Client: The target is the Coat F domain protein from Sporomusaceae.

Target sequence: MPMRKWRERKPLAMDVDHMQLLHQEAIEQLELLHTALDAMEQATGTMRDNLMEMVENHWHAYQDVLHMIWLQ

Starting binder: MKKKKKKPRSQNRSYEELLEAGEKLLEKINKTIEAAPGTGLSKKEYERLLERMESFQVNIQEYKEFIRKIKKK

The predicted pose of the binder on its target:
Amino acid sequence: MPMRKWRERKPLAMDVDHMQLLHQEAIEQLELLHTALDAMEQATGTMRDNLMEMVENHWHAYQDVLHMIWLQ
Amino acid sequence: MKKKKKKPRSQNRSYEELLEAGEKLLEKINKTIEAAPGTGLSKKEYERLLERMESFQVNIQEYKEFIRKIKKK
Repeated sequence: MPMRKWRERKPLAMDVDHMQLLHQEAIEQLELLHTALDAMEQATGTMRDNLMEMVENHWHAYQDVLHMIWLQ
Repeated sequence: MKKKKKKPRSQNRSYEELLEAGEKLLEKINKTIEAAPGTGLSKKEYERLLERMESFQVNIQEYKEFIRKIKKK
């Protein structure tokens, strides 16, 4: 069974195009966060709890992408 | 008649776009927190938003510094 090697990508392949893709992903997560916060302000009860969880999930996704940008 | 012109594009636009999106979100979080005493946010929700805002402010400042270094020679 071949092991998954997330580090097999060459460092030189992490050029401008990949960096731009990471920035696009980060911006998309921030826009989803903004939308989730807007929806949370309008919601109550269980729906509001669910939306707060969405905020947490998008926050974590954003931070993961941002860390990938900074590791470059 | 529509004239096509060569657009000036730089790598810095992607960095600046991410910073701008981050600053917009930070402003939104700040407004949400400022409204919390009167809006019925639970204490748990309020505390979680404060923790996220503090982390986000640090990330934005570090990112601003990163962009500033890239722009300098």

Consultant: Every structure and outcome here is a computed prediction, not a laboratory measurement.

Client: What does the first step, Y15W with L25T, do?

Consultant: It performs about level with the start in silico. These substitutions enlarge a ring and replace a leucine with a small polar residue in the binder's first helix. Neither design docks convincingly, and the start remains the running best.

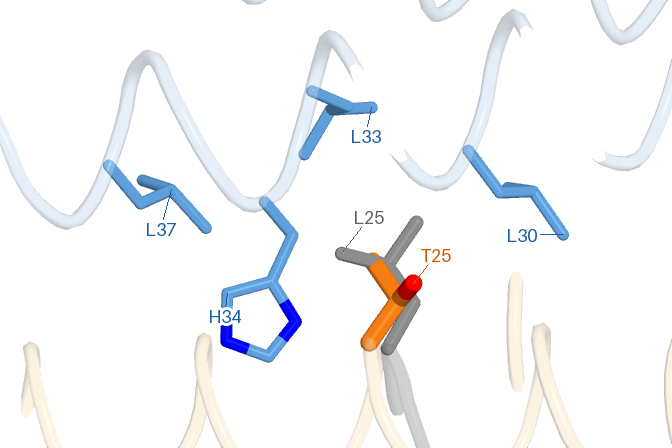
L25T with target Leu30, Leu33, His34 and Leu37; close-ups show old side chains in gray, new ones in orange and target residues in blue. The close-ups each come from a single predicted structure, whose polar contacts are dashed; the description keeps to bonds found in a majority of the models.

Client: How about Y15F, A21V, L25V and K28E?

Consultant: That set underperforms in silico. It adds two valines, which suit helices poorly, and reverses a charge, but no dependable pose shows which change matters.

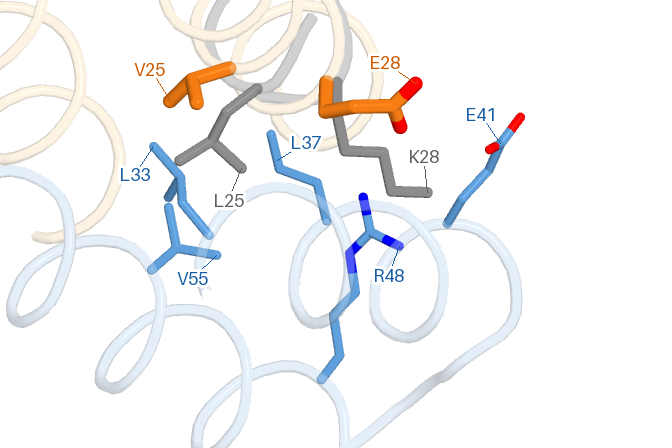
K28E and L25V with target Leu33, Leu37 and Glu41, the old binder overlaid on the new pose.

Client: And L18I, L25M, T32S and E45T?

Consultant: These also underperform the start. Two first-helix leucines change shape, a threonine shrinks and the second helix loses an acid, while the binder's placement stays uncertain.

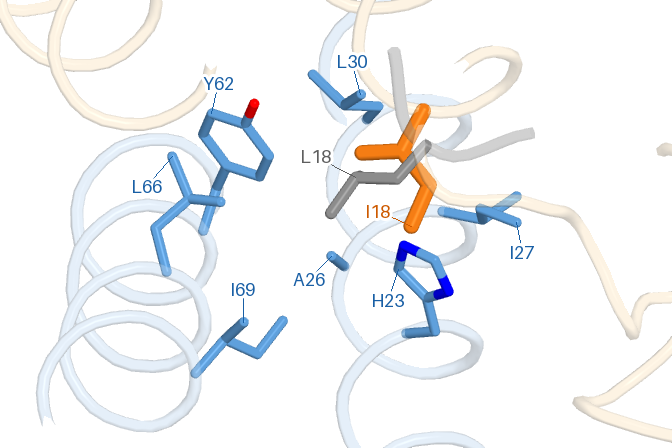
L18I with target His23, Ala26, Ile27 and Leu30.

Client: What about K28Q, L49I, R52W and F56L?

Consultant: The prediction is essentially a tie. Removing two positive charges and reshaping the second helix's hydrophobic side chains leaves the docking unresolved.

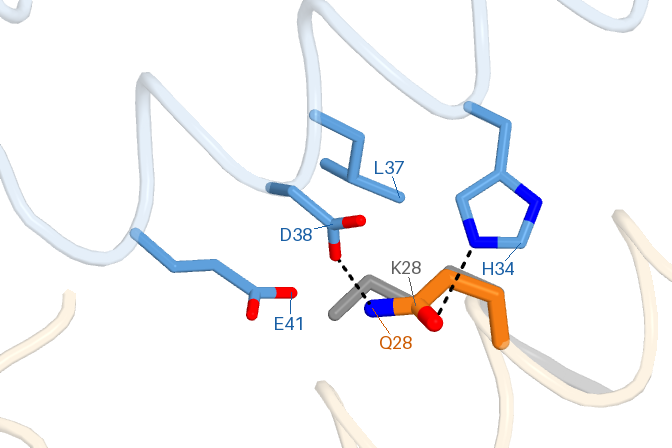
K28Q with target His34, Leu37, Asp38 and Glu41.

Client: What happens with Q11E and K28R?

Consultant: The pair underperforms in silico. The first helix gains an acid and exchanges one base for another, with no reliable contacts to explain the drop.

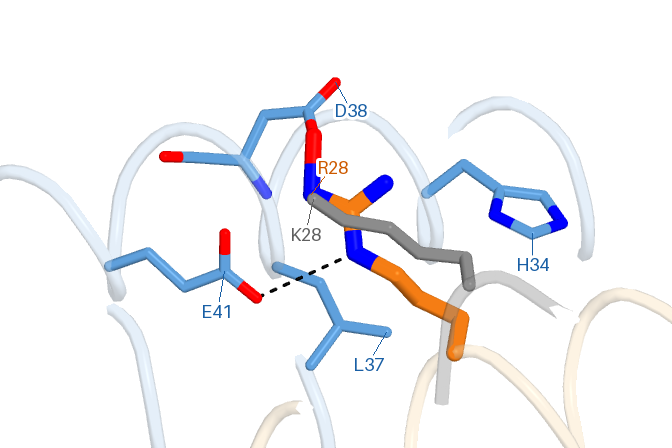
K28R with target His34, Leu37, Asp38 and Glu41.

Client: And L18Q with R52E?

Consultant: This step underperforms the start. The first helix loses a hydrophobic side chain and the second has a charge reversed, but the pose is too doubtful to interpret.

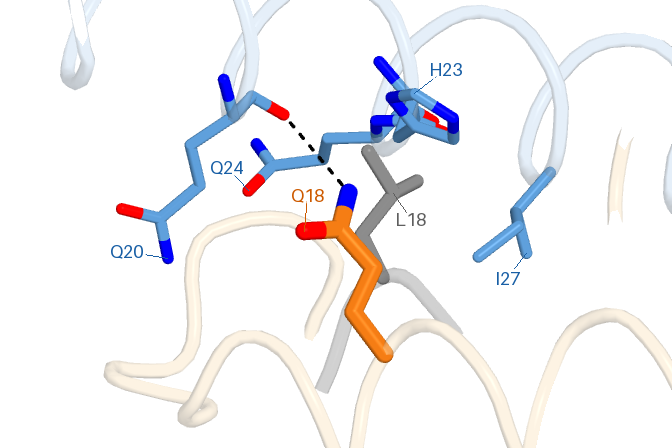
L18Q with target Gln20, His23 and Ile27, the old binder overlaid on the new pose.

Client: How do R48Q and N59P fare?

Consultant: In silico, they underperform. Proline lacks the backbone hydrogen a helix needs and may disturb the binder's second helix, though no trustworthy complex supports that inference.

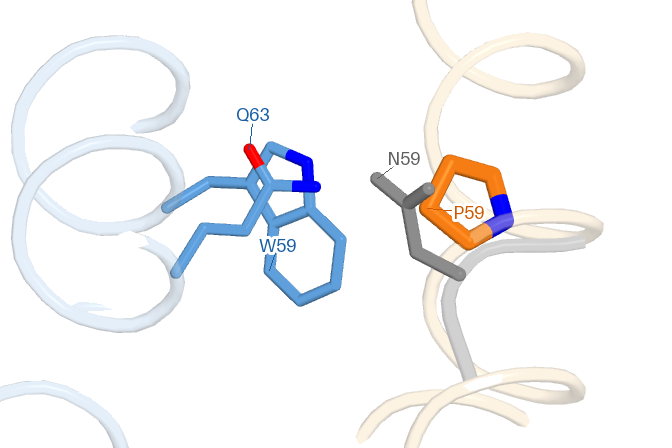
N59P with target Trp59 and Gln63, the old binder overlaid on the new pose.

Client: What about E17Q and E45D?

Consultant: They make little difference. Neutralizing an acid in the first helix and shortening one in the second still yields no settled position on the target.

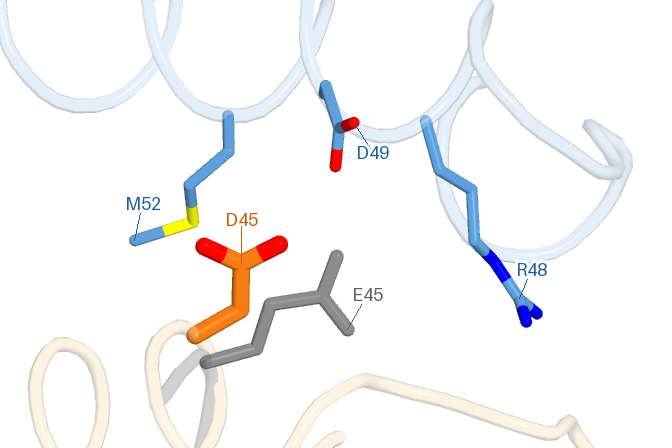
E45D with target Arg48, Asp49 and Met52.

Client: And A21P with R48N?

Consultant: The design underperforms the start. Proline and asparagine are both poorer helix formers than the residues they replace, a possible cause, but the docking remains unclear.

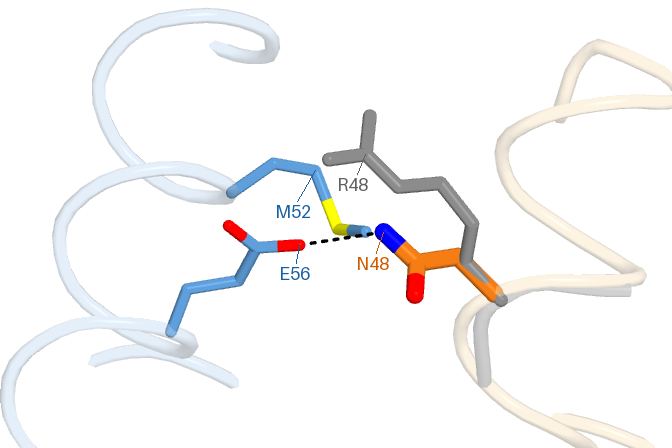
R48N with target Met52 and Glu56, the old binder overlaid on the new pose.

Client: What comes of E45H and R52M?

Consultant: They outperform the start in silico by a wide margin and become the running best. A defined interface now appears. In the binder's second helix, His45 hydrogen-bonds to target Asp49 and rests against that residue and target Met52. The binder's own Met52 lies against target Val55 and Trp59.

Plausibly, glutamate was repelled by Asp49, while flexible, uncharged methionine suits the hydrophobic patch better than arginine. Neither substitution is tested alone, so the credit belongs to the pair.

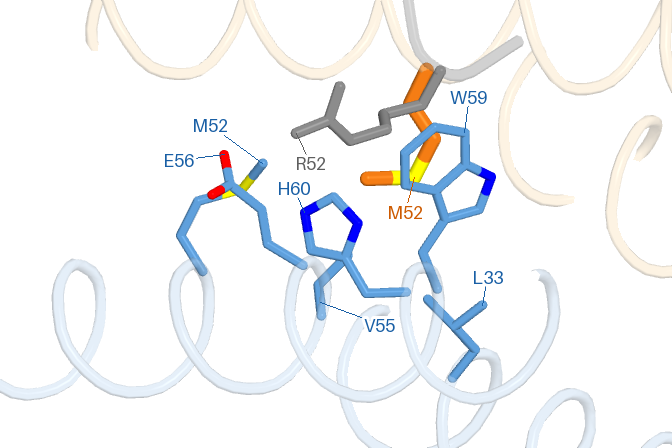
R52M with target Val55, Glu56 and Trp59.

Client: From there, what about E17W, T39Y, L41W and F56W?

Consultant: They underperform badly, and the defined pose dissolves. Binder Phe56 had nestled against target Leu30, Trp59 and Tyr62, and binder Thr39 had a backbone hydrogen bond to target Arg48. Binder Glu17 only grazed target Ile27, as loop residue Leu41 did target Met40 and Arg48. Four large rings may be too much to accommodate, though none can be singled out.

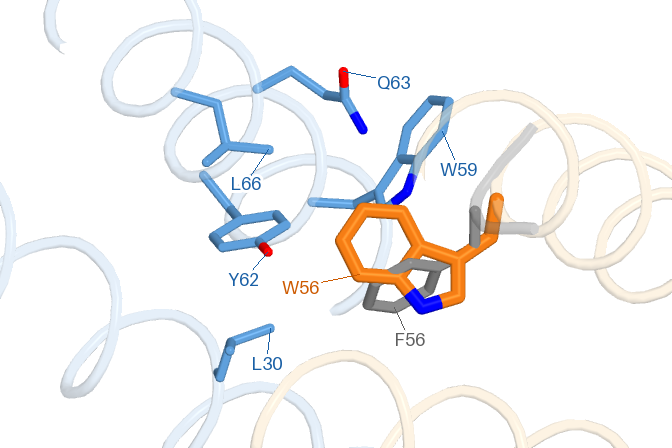
F56W with target Leu30, Trp59 and Tyr62.

Client: And S55G with F56L?

Consultant: This pair greatly outperforms the running best and replaces it. In the second helix, Gly55 only brushes target Trp59, which the serine had leaned on. Binder Leu56 keeps target Trp59 and Tyr62 but gives up Leu30, which binder Ala21 now meets. Binder Leu25, Thr32 and Glu62 lose packing against target Leu30, Glu41 and Trp70, respectively.

Smaller side chains may let the helices settle more comfortably, although the contacts alone do not explain so large a gain. F56L also appeared in an earlier tie, so its effect may depend on the accompanying residues.

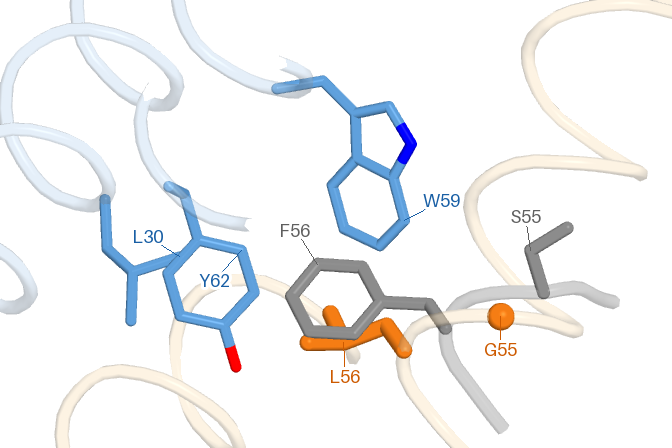
F56L and S55G with target Leu30, Trp59 and Tyr62.

Client: What do K7F, K24R, L49M and L56N do?

Consultant: They underperform heavily in silico. Binder position 7, in a loop, has no lasting target contact either way, and position 24 still just skims target His34. Binder Met49 adds target Leu37 to its contact with Met52. However, binder Asn56 keeps only target Trp59, losing Tyr62, and binder Leu25 parts from target His34. A polar amide beside two aromatic rings is a plausible liability, but it is not isolated here.

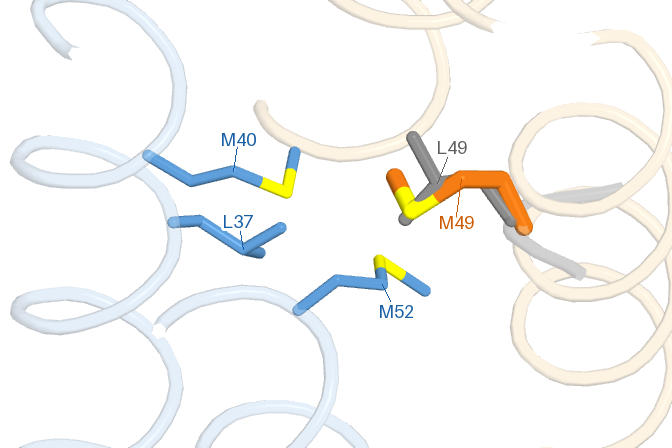
L49M with target Leu37, Met40 and Met52.

Client: How about K7D, T32I, E62R and Y63L?

Consultant: Together they outperform the running best and are carried forward. Binder Ile32 trades threonine's hydrogen bond to target Glu41 for packing against Leu37 and Glu41. Binder Arg62 lies against target Trp70, which the glutamate hardly reached. Binder Leu63 retains Trp70 but gives up the tyrosine's contact with target Leu66 and hydrogen bond to His23. Asp7 makes no steady contact.

Elsewhere, binder Tyr15 gains target Ile69 and binder Ile29 gains target Leu37, while the backbone bond from binder Thr39 to target Arg48 disappears. Better coverage of Leu37 and Trp70 may outweigh the lost hydrogen bonds.

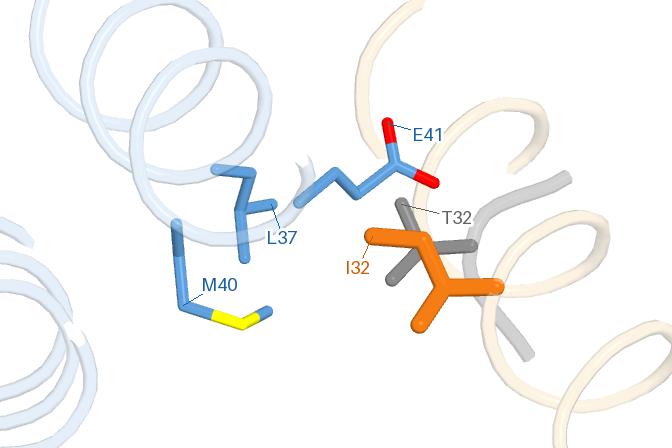
T32I with target Leu37, Met40 and Glu41.

Client: What about L18A, L25V, H45L and N59Y?

Consultant: In silico, these underperform by a long way. Binder Leu18 covered target His23, Ala26 and Ile27, whereas alanine reaches only Ile27. Binder Leu45 meets target Arg48 and Met52 but loses histidine's hydrogen bond to Asp49. Binder Tyr59 exchanges the bond to target Tyr62 for one to His67 and spreads over Trp59, Gln63, Leu66 and Trp70. Binder Val25 adds target Leu30 to Leu33 and His34.

Contacts also shift around target Met40 and Arg48, and binder Ser14 and Tyr15 lose target His23 and Ile69, respectively. The new contacts apparently cannot make up for those given up.

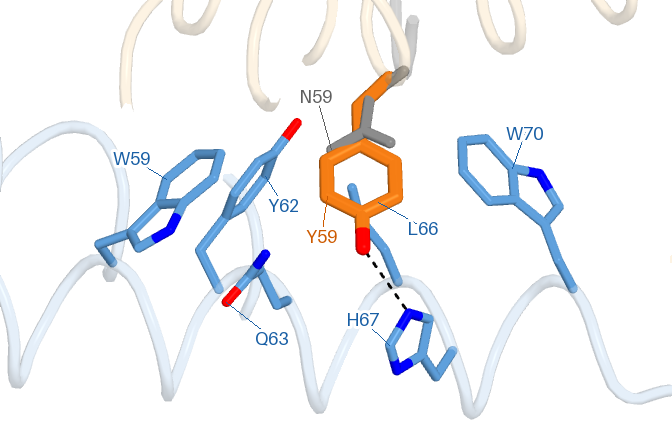
N59Y with target Trp59, Tyr62, Leu66, His67 and Trp70.

Client: And Y15N with N59D?

Consultant: They underperform the running best. Binder Asn15 hydrogen-bonds to target His23 but lacks the ring that lay against His23 and Ile69. Binder Asp59 bonds to target Gln63 instead of Tyr62, keeping Leu66 and adding Trp70, and binder Leu56 also loses Tyr62. Either the missing ring or a charge amid hydrophobic neighbors could be responsible.

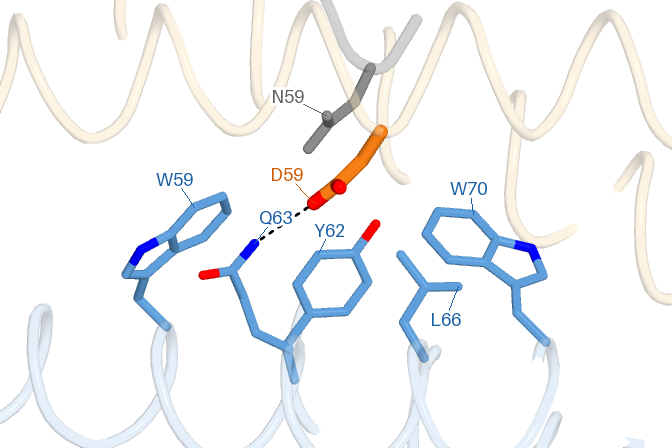
N59D with target Tyr62, Gln63, Leu66 and Trp70.

Client: What happens with Y15F and A21L?

Consultant: The result underperforms sharply. Binder Phe15 meets target Met19 and His23, with a backbone hydrogen bond to the latter, but leaves Ile69. Binder Leu21 touches target Ile27 and Leu30 as alanine did, adding a backbone bond to His34.

Binder Arg13 gains contacts with target His23 and Ile27 and a salt bridge to Glu31. Meanwhile, binder Ser14 and Leu41 lose packing against target His23 and Met40, and binder Asn59 loses its bond to target Tyr62. Such scattered changes suggest a shifted binder, perhaps pushed by the larger residue at 21.

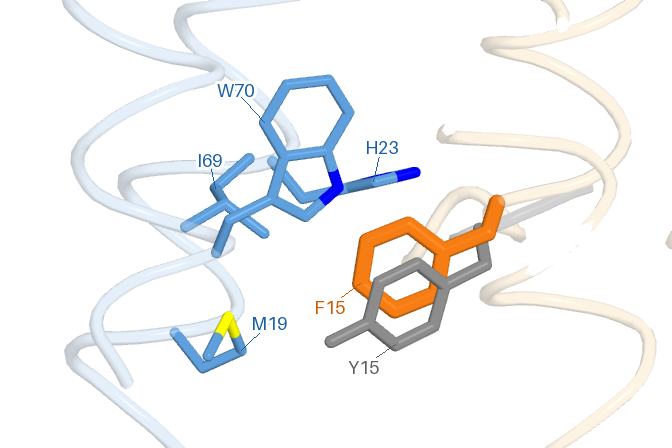
Y15F with target Met19, His23 and Ile69.

Client: How do Y15H and L41E fare?

Consultant: This step underperforms in silico. Binder His15 touches and hydrogen-bonds to target His23, but misses Ile69. In the binder's loop, Glu41 leaves target Met40 for Thr44 and Arg48, making a backbone bond to the arginine. Binder Met52 adds target Leu33 and Glu56. The lost hydrophobic contacts at Ile69 and Met40 may be worth more than these gains.

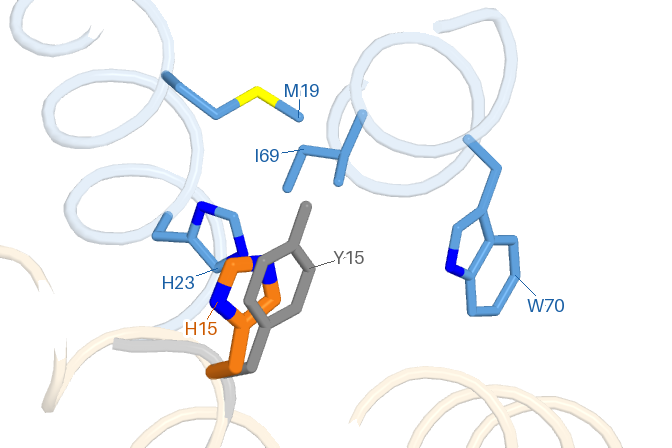
Y15H with target Met19, His23 and Ile69.

Client: And G22A with L63Y?

Consultant: They underperform the running best. Binder position 22, in the first helix, only grazes target Leu30 either way. The restored binder Tyr63 keeps target Trp70, adds Leu66 and hydrogen-bonds to Tyr62, but binder Tyr15 loses target Ile69. The larger ring may crowd this end of the interface, although the added methyl at 22 could also contribute.

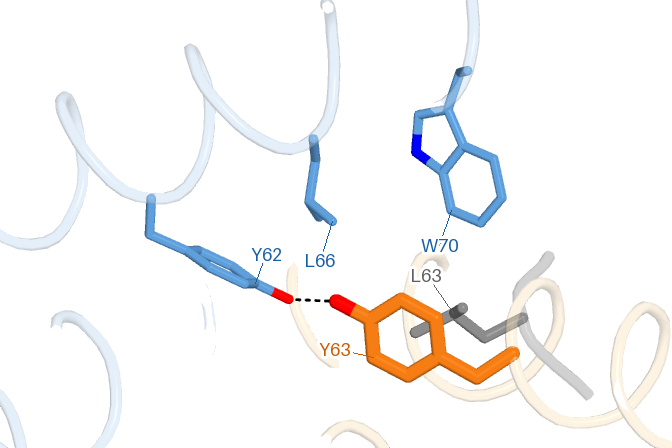
L63Y with target Tyr62, Leu66 and Trp70.

Client: Which design is best overall, and what does this target want?

Consultant: The best carries K7D, T32I, E45H, R52M, S55G, F56L, E62R and Y63L. It far outperforms the start in silico, with a confidently predicted interface.

Final binder: MKKKKKDPRSQNRSYEELLEAGEKLLEKINKIIEAAPGTGLSKKHYERLLEMMEGLQVNIQRLKEFIRKIKKK

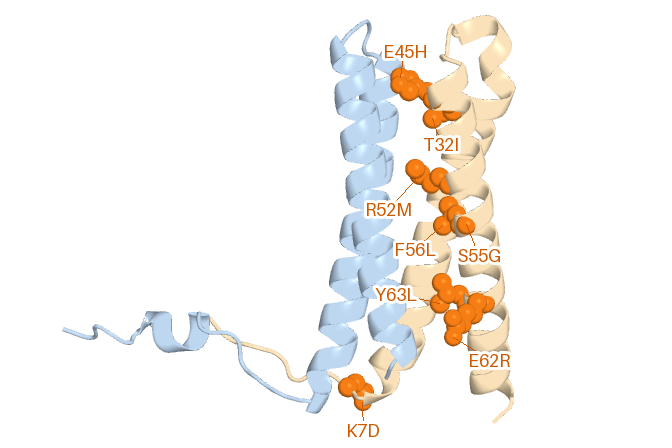
The whole final complex, with the target pale blue, the binder pale orange and side chains that differ from the start as orange spheres.

Consultant: The predictions favor two helices presenting mostly medium-sized hydrophobic side chains. On the binder's first helix, Tyr15 spans target His23 and Ile69, Leu18 and small Ala21 cover the area around target Ile27, Leu25 meets target Leu33 and His34, and Ile29 and Ile32 share target Leu37. In the loop, Leu41 covers target Met40.

On the second helix, Leu49 meets target Met52, while Met52 and Leu56, beside a tiny Gly55, cover target Val55, Trp59 and Tyr62. Binder Arg62, Leu63 and Phe66 surround target Trp70.

Polar residues are favored where they have partners: binder Ser14 with target Gln20, Lys28 with target Asp38 and Glu41, His45 with target Asp49, and Asn59 with target Tyr62.

The predictions argue against helix prolines, several bulky rings added together, charge at binder position 52, a polar residue at 56, and changes that pull position 15 away from target Ile69. Since the substitutions come in groups, each single-position preference remains an inference.